# Designing a nanobody against a Xanthobacter DUF2188 protein

The target is a DUF2188 domain-containing protein from Xanthobacter, or possibly one domain of it: MQKTEQRAFAAVWTGGKRDVIVAGTVRGLASEARAAAAAYWSGGWPEAKRRGWRIRPVLIRVEDETQETGHDR

The starting binder is a nanobody (VHH): QVQLQESGGGLVQAGGSLRLSCAASGIISDFNIMAWYRQTPGKQRERIAIIFTEDQTSYVDSVKGRFTISRDDAKNTMYLQMNSLIPEDTAVYYCNLELLAPGSNGPFWGRGTQVTVSS

This is the structural model for those sequences.
Amino acid sequence: MQKTEQRAFAAVWTGGKRDVIVAGTVRGLASEARAAAAAYWSGGWPEAKRRGWRIRPVLIRVEDETQETGHDR
Amino acid sequence: QVQLQESGGGLVQAGGSLRLSCAASGIISDFNIMAWYRQTPGKQRERIAIIFTEDQTSYVDSVKGRFTISRDDAKNTMYLQMNSLIPEDTAVYYCNLELLAPGSNGPFWGRGTQVTVSS
């Protein structure tokens, strides 16, 4: 487990071929992420949920500058 | 960098129609949220319509049934069709873009276009 990694929560859209994180909803608490997601839709969280949005735990990792080693070739 | 440019505003009589456009330039991800906001003097900017990937849309109650948000991905342009306009729709209208790709900047805002509805 990397020391620069921390857990958070975000809305994830699950209605397509791939899950898509709604980056503007990333928060430290699931309830906060849900409130942020709800604000996108006039019908609030019930509408977001009907449209395939789900609150999921996510990992946030600080990337090292050297992780692009293939780029420097 | 993404730049947004609104057009289509102007003066219109009550009951009339206008179509606003928001052209986006720069690198646009396949997944994004676009929205229209409006603002009258002395009030907070209000999100009135959104379009999420693959044409999912939402509207505030005051515009439902009268306004339609849409997008043309080939032109990187979002539209707001505004029908049955009333004087209360008078405002500066702004387009807004949120890119959902990793490493994306934003949100991005247009400069706004004035819509004035006369009685």
């Amino acid at each position: 487990m990397q020391k620069t990694e921390q857990r958070a929560f975000a809305a994830v859209w699950t209605g397509g071929k791939r899950d898509v994180i709604v980056a503007g909803t990333v928060r430290g608490l699931a309830s906060e992420a849900r409130a942020a997601a709800a604000a996108y839709w006039s019908g609030g969280w019930p509408e977001a949920k009907r449209r395939g949005w789900r609150i999921r735990p996510v990992l946030i990792r600080v990337e090292d500058e050297t992780q692009e080693t293939g780029h420097d070739r | 960098q993404v730049q947004l440019q609104e057009s289509g505003g102007g003066l219109v009589q009550a009951g009339g129609s206008l179509r606003l456009s928001c052209a986006a330039s720069g690198i646009i991800s396949d997944f994004n949220i676009m929205a229209w906001y409006r603002q009258t003097p002395g009030k907070q900017r209000e999100r009135i319509a959104i379009i999420f990937t693959e044409d999912q849309t939402s509207y505030v109650d005051s515009v439902k049934g009268r306004f339609t948000i849409s997008r043309d991905d080939a032109k990187n342009t979002m539209y707001l069709q505004m029908n049955s306009l009333i004087p209360e729709d008078t405002a500066v209208y702004y387009c807004n873009l949120e890119l959902l790709a990793p490493g994306s900047n934003g949100p991005f805002w247009g400069r706004g276009t004035q819509v004035t509805v006369s009685s």

The target site spans helix residues A23, G24, A39, Y40, E47 and R51, strand residues W13 and W53, and loop residues V20 to V22 and W41 to G43. The starting nanobody has no reliable modelled pose. All structures and binding effects here are computed, not measured in a laboratory. Numbering is sequential along each chain, not by an antibody scheme, and every substitution is in the binder.

## 1. I33V + S58L

Neither I33 in CDR1 nor S58 in CDR2 has dependable contacts yet. What does I33V + S58L do?

It scores below the starting design, which is kept. The pose remains uncertain, so neither substitution can be singled out.

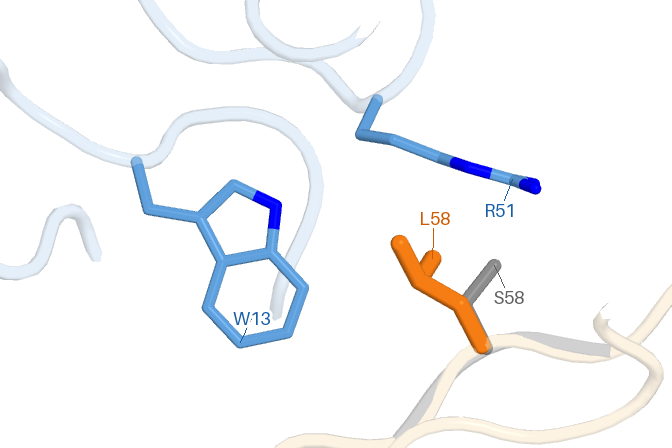
S58L near target W13 and R51, with the old binder laid onto the new pose; old side chains are gray, new ones orange and target residues blue. The close-ups each come from a single predicted structure, whose polar contacts are dashed; the text counts only contacts that most of the models share.

## 2. L100N + A101G

These CDR3 positions also lack known partners. How does L100N + A101G fare?

Predicted binding is stronger, and this becomes the best design so far. A pose emerges in which N100 hydrogen-bonds to the backbone of target I21 and A23, while G101 grazes A23. The amide may anchor the loop, though this design cannot separate the two substitutions.

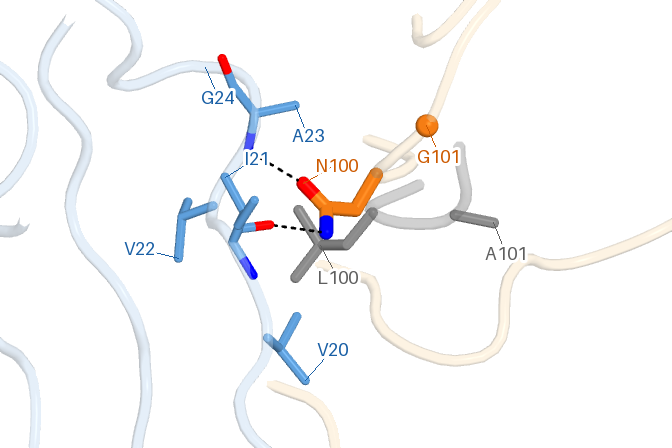
L100N + A101G beside target V20 to G24.

## 3. N100L

N100 bonds to the target backbone at I21 and A23. What happens when N100L restores leucine and leaves G101 in place?

The design scores below the best so far, and the pose becomes uncertain again. G101 alone is therefore not enough. Leucine is close to asparagine in size, but its side chain cannot hydrogen-bond, which probably explains the drop.

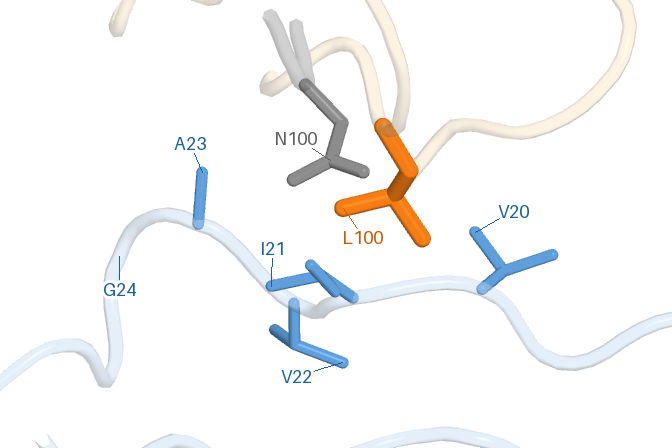
N100L beside target V20 to G24.

## 4. N100F

How does an aromatic ring, N100F, compare with the amide that bonds to target I21 and A23?

Predicted affinity is lower, with no settled pose, so N100 stays. Like leucine, phenylalanine offers no polar partner for the target backbone, and extra bulk does not seem to compensate.

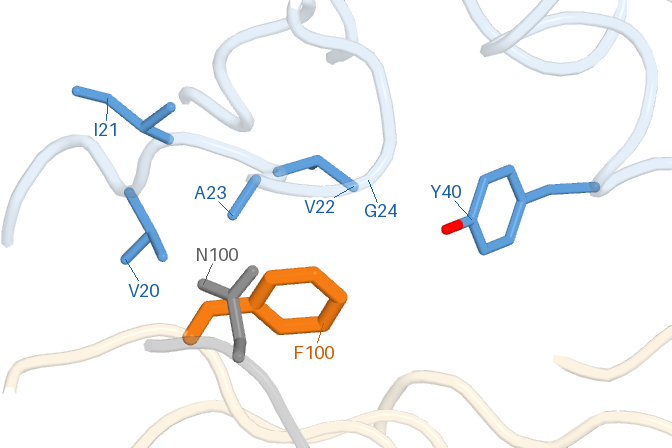
N100F with target V20 to G24 and Y40.

## 5. F31I

F31 in CDR1 rests against target W13 and V20. What follows from F31I, which trades its ring for a branched chain?

Predicted binding is much weaker, and the model can no longer place the binder reliably. F31 is kept. Both residues are hydrophobic, so this patch probably needs the reach or flat face of the ring.

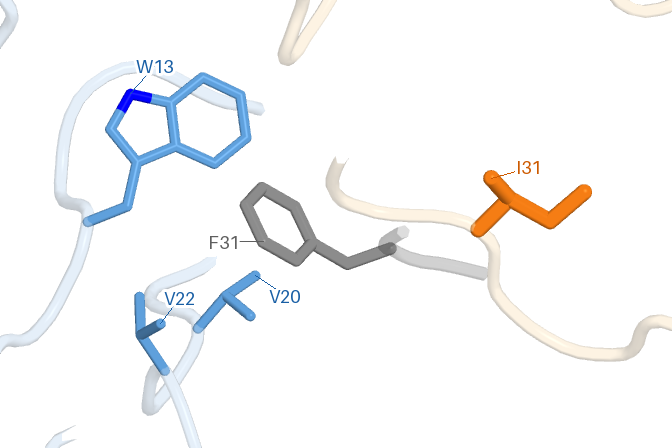
F31I near target W13, V20 and V22, with the variant laid onto the earlier design's pose.

## 6. T53W + E54W

In CDR2, T53 brushes target W13 and E54 lies against it. What do the two large rings of T53W + E54W bring?

The design scores about level with the best so far and is not adopted. Both new tryptophans meet target V20, and the one at position 54 also meets target W13 and W53. However, binder F31 loses W13 and V20, while binder Q56 trades W13 for R51. The new packing appears to replace existing packing rather than add to it.

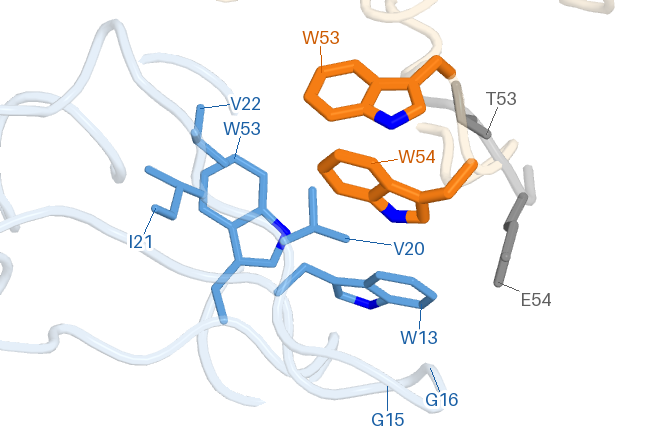
T53W + E54W among target W13, G15, G16, V20 to V22 and W53.

## 7. S58D

S58 sits against target W41 and hydrogen-bonds to E47 and to both the backbone and side chain of S42. What is the effect of a negative charge here, S58D?

Predicted affinity is higher, and D58 is carried forward. It keeps the W41 contact and the S42 bonds, but gives up the bond to E47 and now sits near that like charge. A carboxylate may accept hydrogen bonds from S42 well enough to outweigh the repulsion, although the contacts alone do not explain the gain.

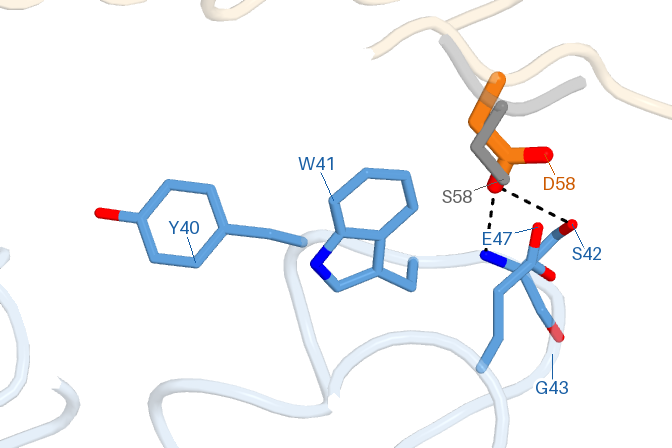
S58D beside target Y40 to G43 and E47.

## 8. T53I

In the current best design, T53 lies against target W13. How does the more hydrophobic T53I compare?

Predicted binding is essentially unchanged, and T53 stays. I53 reaches both W13 and V20, but binder F31 loses W13. Again, the two loops seem to compete for one surface.

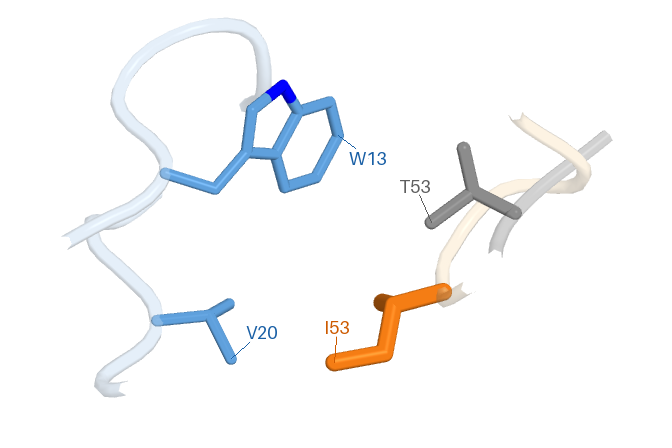
T53I with target W13 and V20.

## 9. D30G

D30 in CDR1 forms a salt bridge with target R18. What happens when D30G removes the side chain?

The design scores about the same, and D30 is retained. G30 makes no lasting target contact, and binder D58 is no longer close to target E47. The bridge may be worth little, as is common for charge pairs exposed to water, or the eased repulsion may offset its loss.

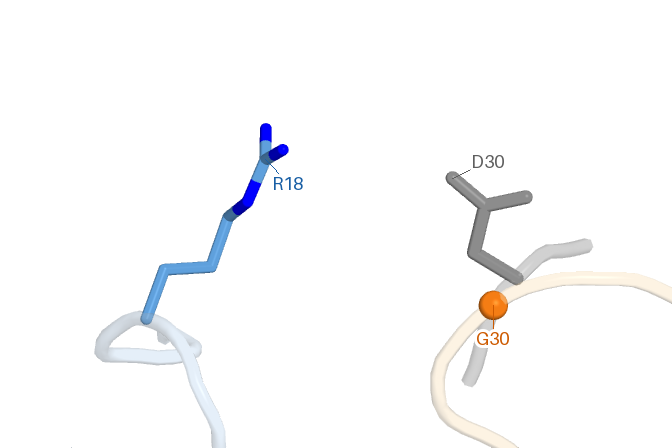
D30G and target R18.

## 10. F52R

F52 in CDR2 nestles against target Y40, W41 and W53. Arginine can also stack on aromatic rings, so how does F52R do?

It scores far below the best design so far and has no dependable pose. The likely cost is that of putting a long, charged side chain into a hydrophobic cluster, not far from positively charged target R51.

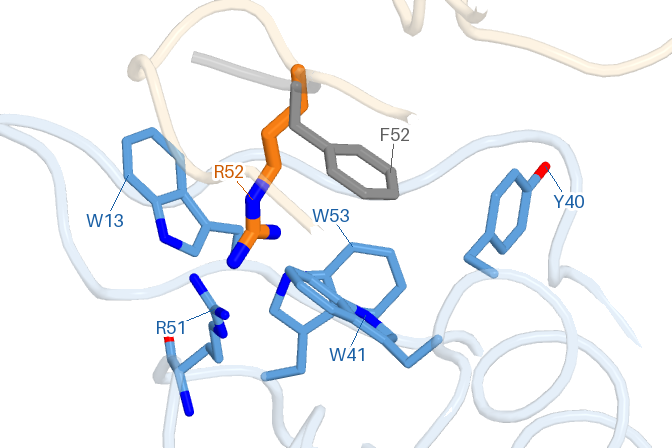
F52R near target W13, Y40, W41, R51 and W53, with the variant laid onto the earlier design's pose.

## 11. N100F

N100 still bonds to the backbone of target I21 and A23. What does N100F do now that D58 is present?

Predicted affinity is again lower, and N100 stays. This time a pose holds, with F100 against target V20. Binder I50 gains target Y40, while binder F52 shifts from Y40 to W13. The new packing apparently cannot replace the backbone hydrogen bonds.

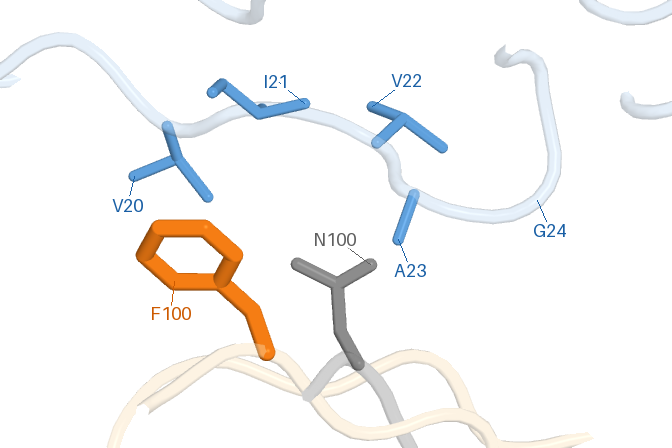
N100F beside target V20 to G24.

## 12. E54G

In the best design so far, E54 has no persistent contact with the target. What comes of E54G?

Predicted binding is stronger, and G54 is carried forward. It only skims target W13, so direct contact does not account for the gain. Glycine may ease the CDR2 turn, or it may help by removing an unpaired charge beside a hydrophobic surface.

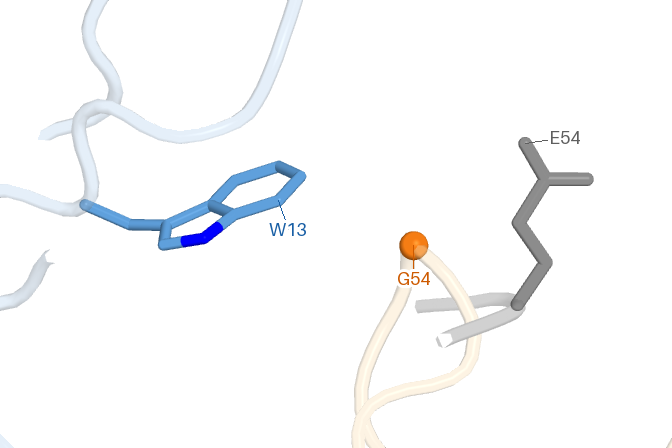
E54G near target W13.

## 13. F31I + Q56E

F31 now covers target W13, V20 and V22. Q56 in CDR2 lies against target W13 and W41 and hydrogen-bonds to target W53. How does F31I + Q56E turn out?

Predicted affinity is far lower, and both substitutions are dropped. I31 keeps only V20, and E56 leaves the tryptophans for R51. Binder F52 and T53 move onto W13, F52 loses Y40, and backbone hydrogen bonds vanish between binder R47 and target Y40 and between binder N100 and target I21. F31I alone was very costly in design 5, so the share due to Q56E is unknown.

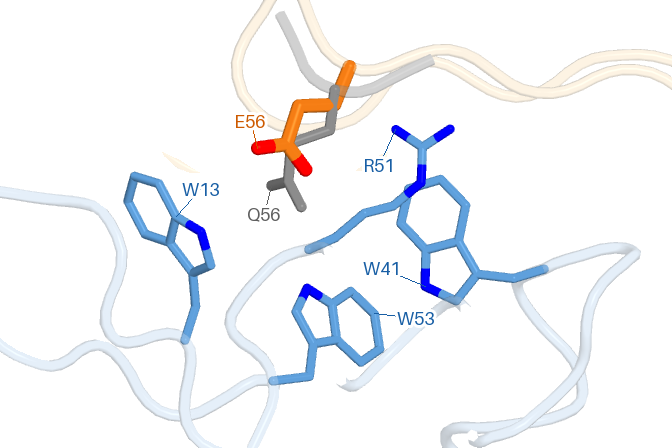
Q56E among target W13, W41, R51 and W53.

## 14. T53H

T53 now makes only glancing contact with target W13. What does the polar ring of T53H change?

The design scores below the best so far, so threonine remains. H53 does pack against W13, and the contacts do not explain the loss. None of the larger residues tried here has produced a gain.

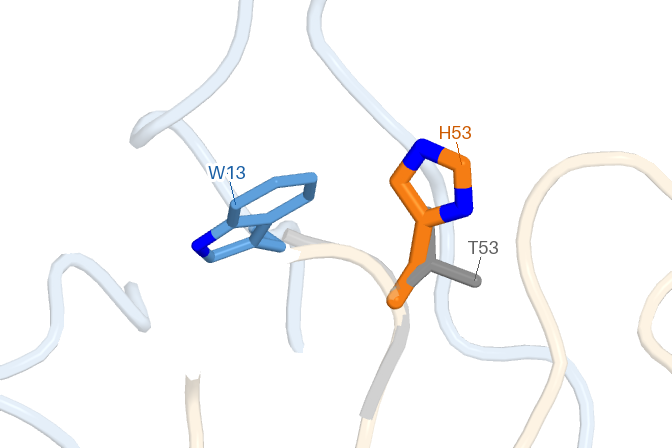
T53H next to target W13.

## 15. F52V

F52 still touches target Y40, W41 and W53. What happens with the much smaller F52V?

Predicted affinity is higher, making this the best design so far. V52 touches only W41, and binder E98 no longer packs against target Y40. The shorter contact list does not explain the gain, but the ring may have been crowding the cluster. Together with F52R, this suggests the position suits a compact, nonpolar residue.

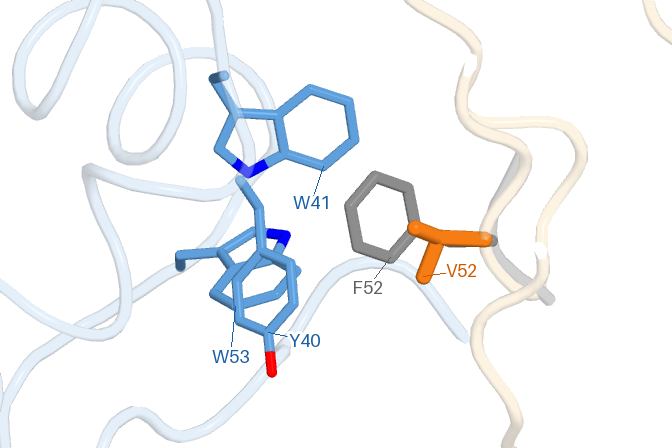
F52V with target Y40, W41 and W53.

## 16. D58L

D58 rests on target W41 and hydrogen-bonds to S42, close to the like charge of E47. How does the uncharged, hydrophobic D58L fare?

Predicted binding is much weaker, no clear pose remains, and D58 is kept. Leucine cannot make the S42 bonds that serine and aspartate both make, which is probably part of the cost.

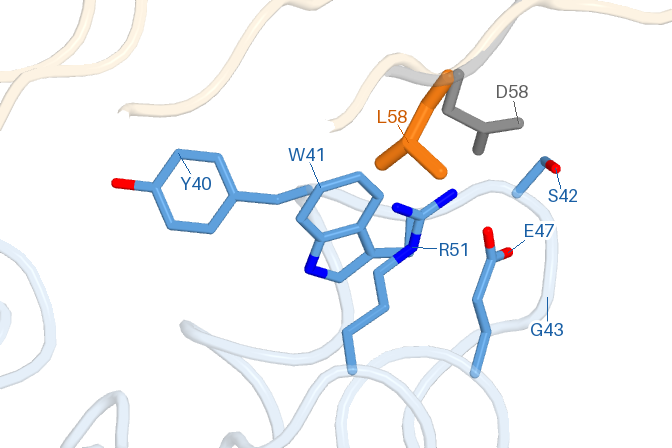
D58L near target Y40 to G43, E47 and R51, with the variant laid onto the earlier design's pose.

## 17. D58N

D58N keeps a polar group of similar shape but removes the charge. What does that do at the position touching target W41 and S42, near E47?

It scores far below the best design so far. N58 still touches W41 and bonds to S42, so those contacts are not sufficient. Elsewhere, binder R47 loses its bond to the target Y40 backbone and binder Q56 slips from W13 and W41 to R51, while binder I33 gains target W53 and I50 gains W41. Aspartate's charge may help hold the wider interface in position, though how is unclear.

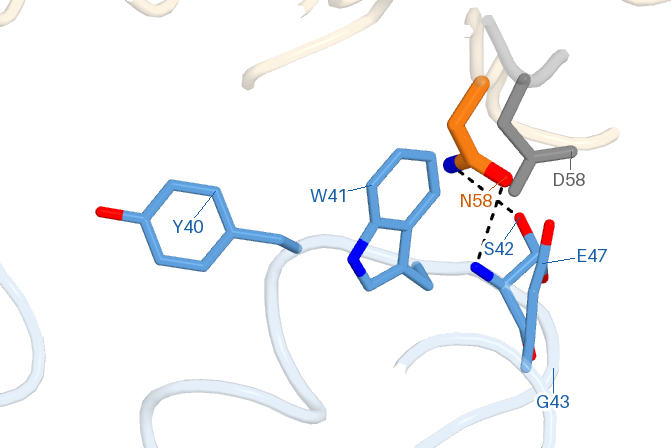
D58N beside target Y40 to G43 and E47.

## What the predictions favor

The best design overall is design 15, which carries F52V + E54G + S58D + L100N + A101G: QVQLQESGGGLVQAGGSLRLSCAASGIISDFNIMAWYRQTPGKQRERIAIIVTGDQTDYVDSVKGRFTISRDDAKNTMYLQMNSLIPEDTAVYYCNLELNGPGSNGPFWGRGTQVTVSS

It scores far above the starting nanobody and has a confidently modelled interface.

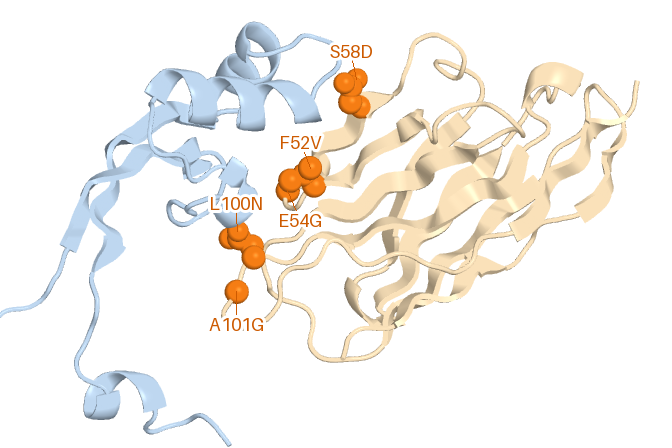
The final complex, with the target pale blue, the binder pale orange and side chains that differ from the start as orange spheres.

The predictions favor polar anchors on either side of an aromatic surface. Binder position 100 prefers asparagine, bonding to the backbone of target I21 and A23. Position 58 prefers aspartate at target W41 and S42, despite nearby E47. Between them, position 31 favors phenylalanine over target W13, V20 and V22, position 52 a compact valine against W41, and position 54 glycine.

Other binder residues complete the modelled interface, though none was tested alone. Q56 meets target W13, W41 and W53, and the T57 backbone bonds to target R51. I33 and I50 pack against target Y40, E98 hydrogen-bonds to it, and framework R47 bonds to the backbone of target A39 and Y40.

The predictions disfavor leucine or phenylalanine at binder position 100, leucine or asparagine at 58, isoleucine at 31, arginine at 52 and histidine at 53. Extra hydrophobic bulk at 53 and 54 brings no predicted gain, apparently because it competes with F31 for the same patch of the target.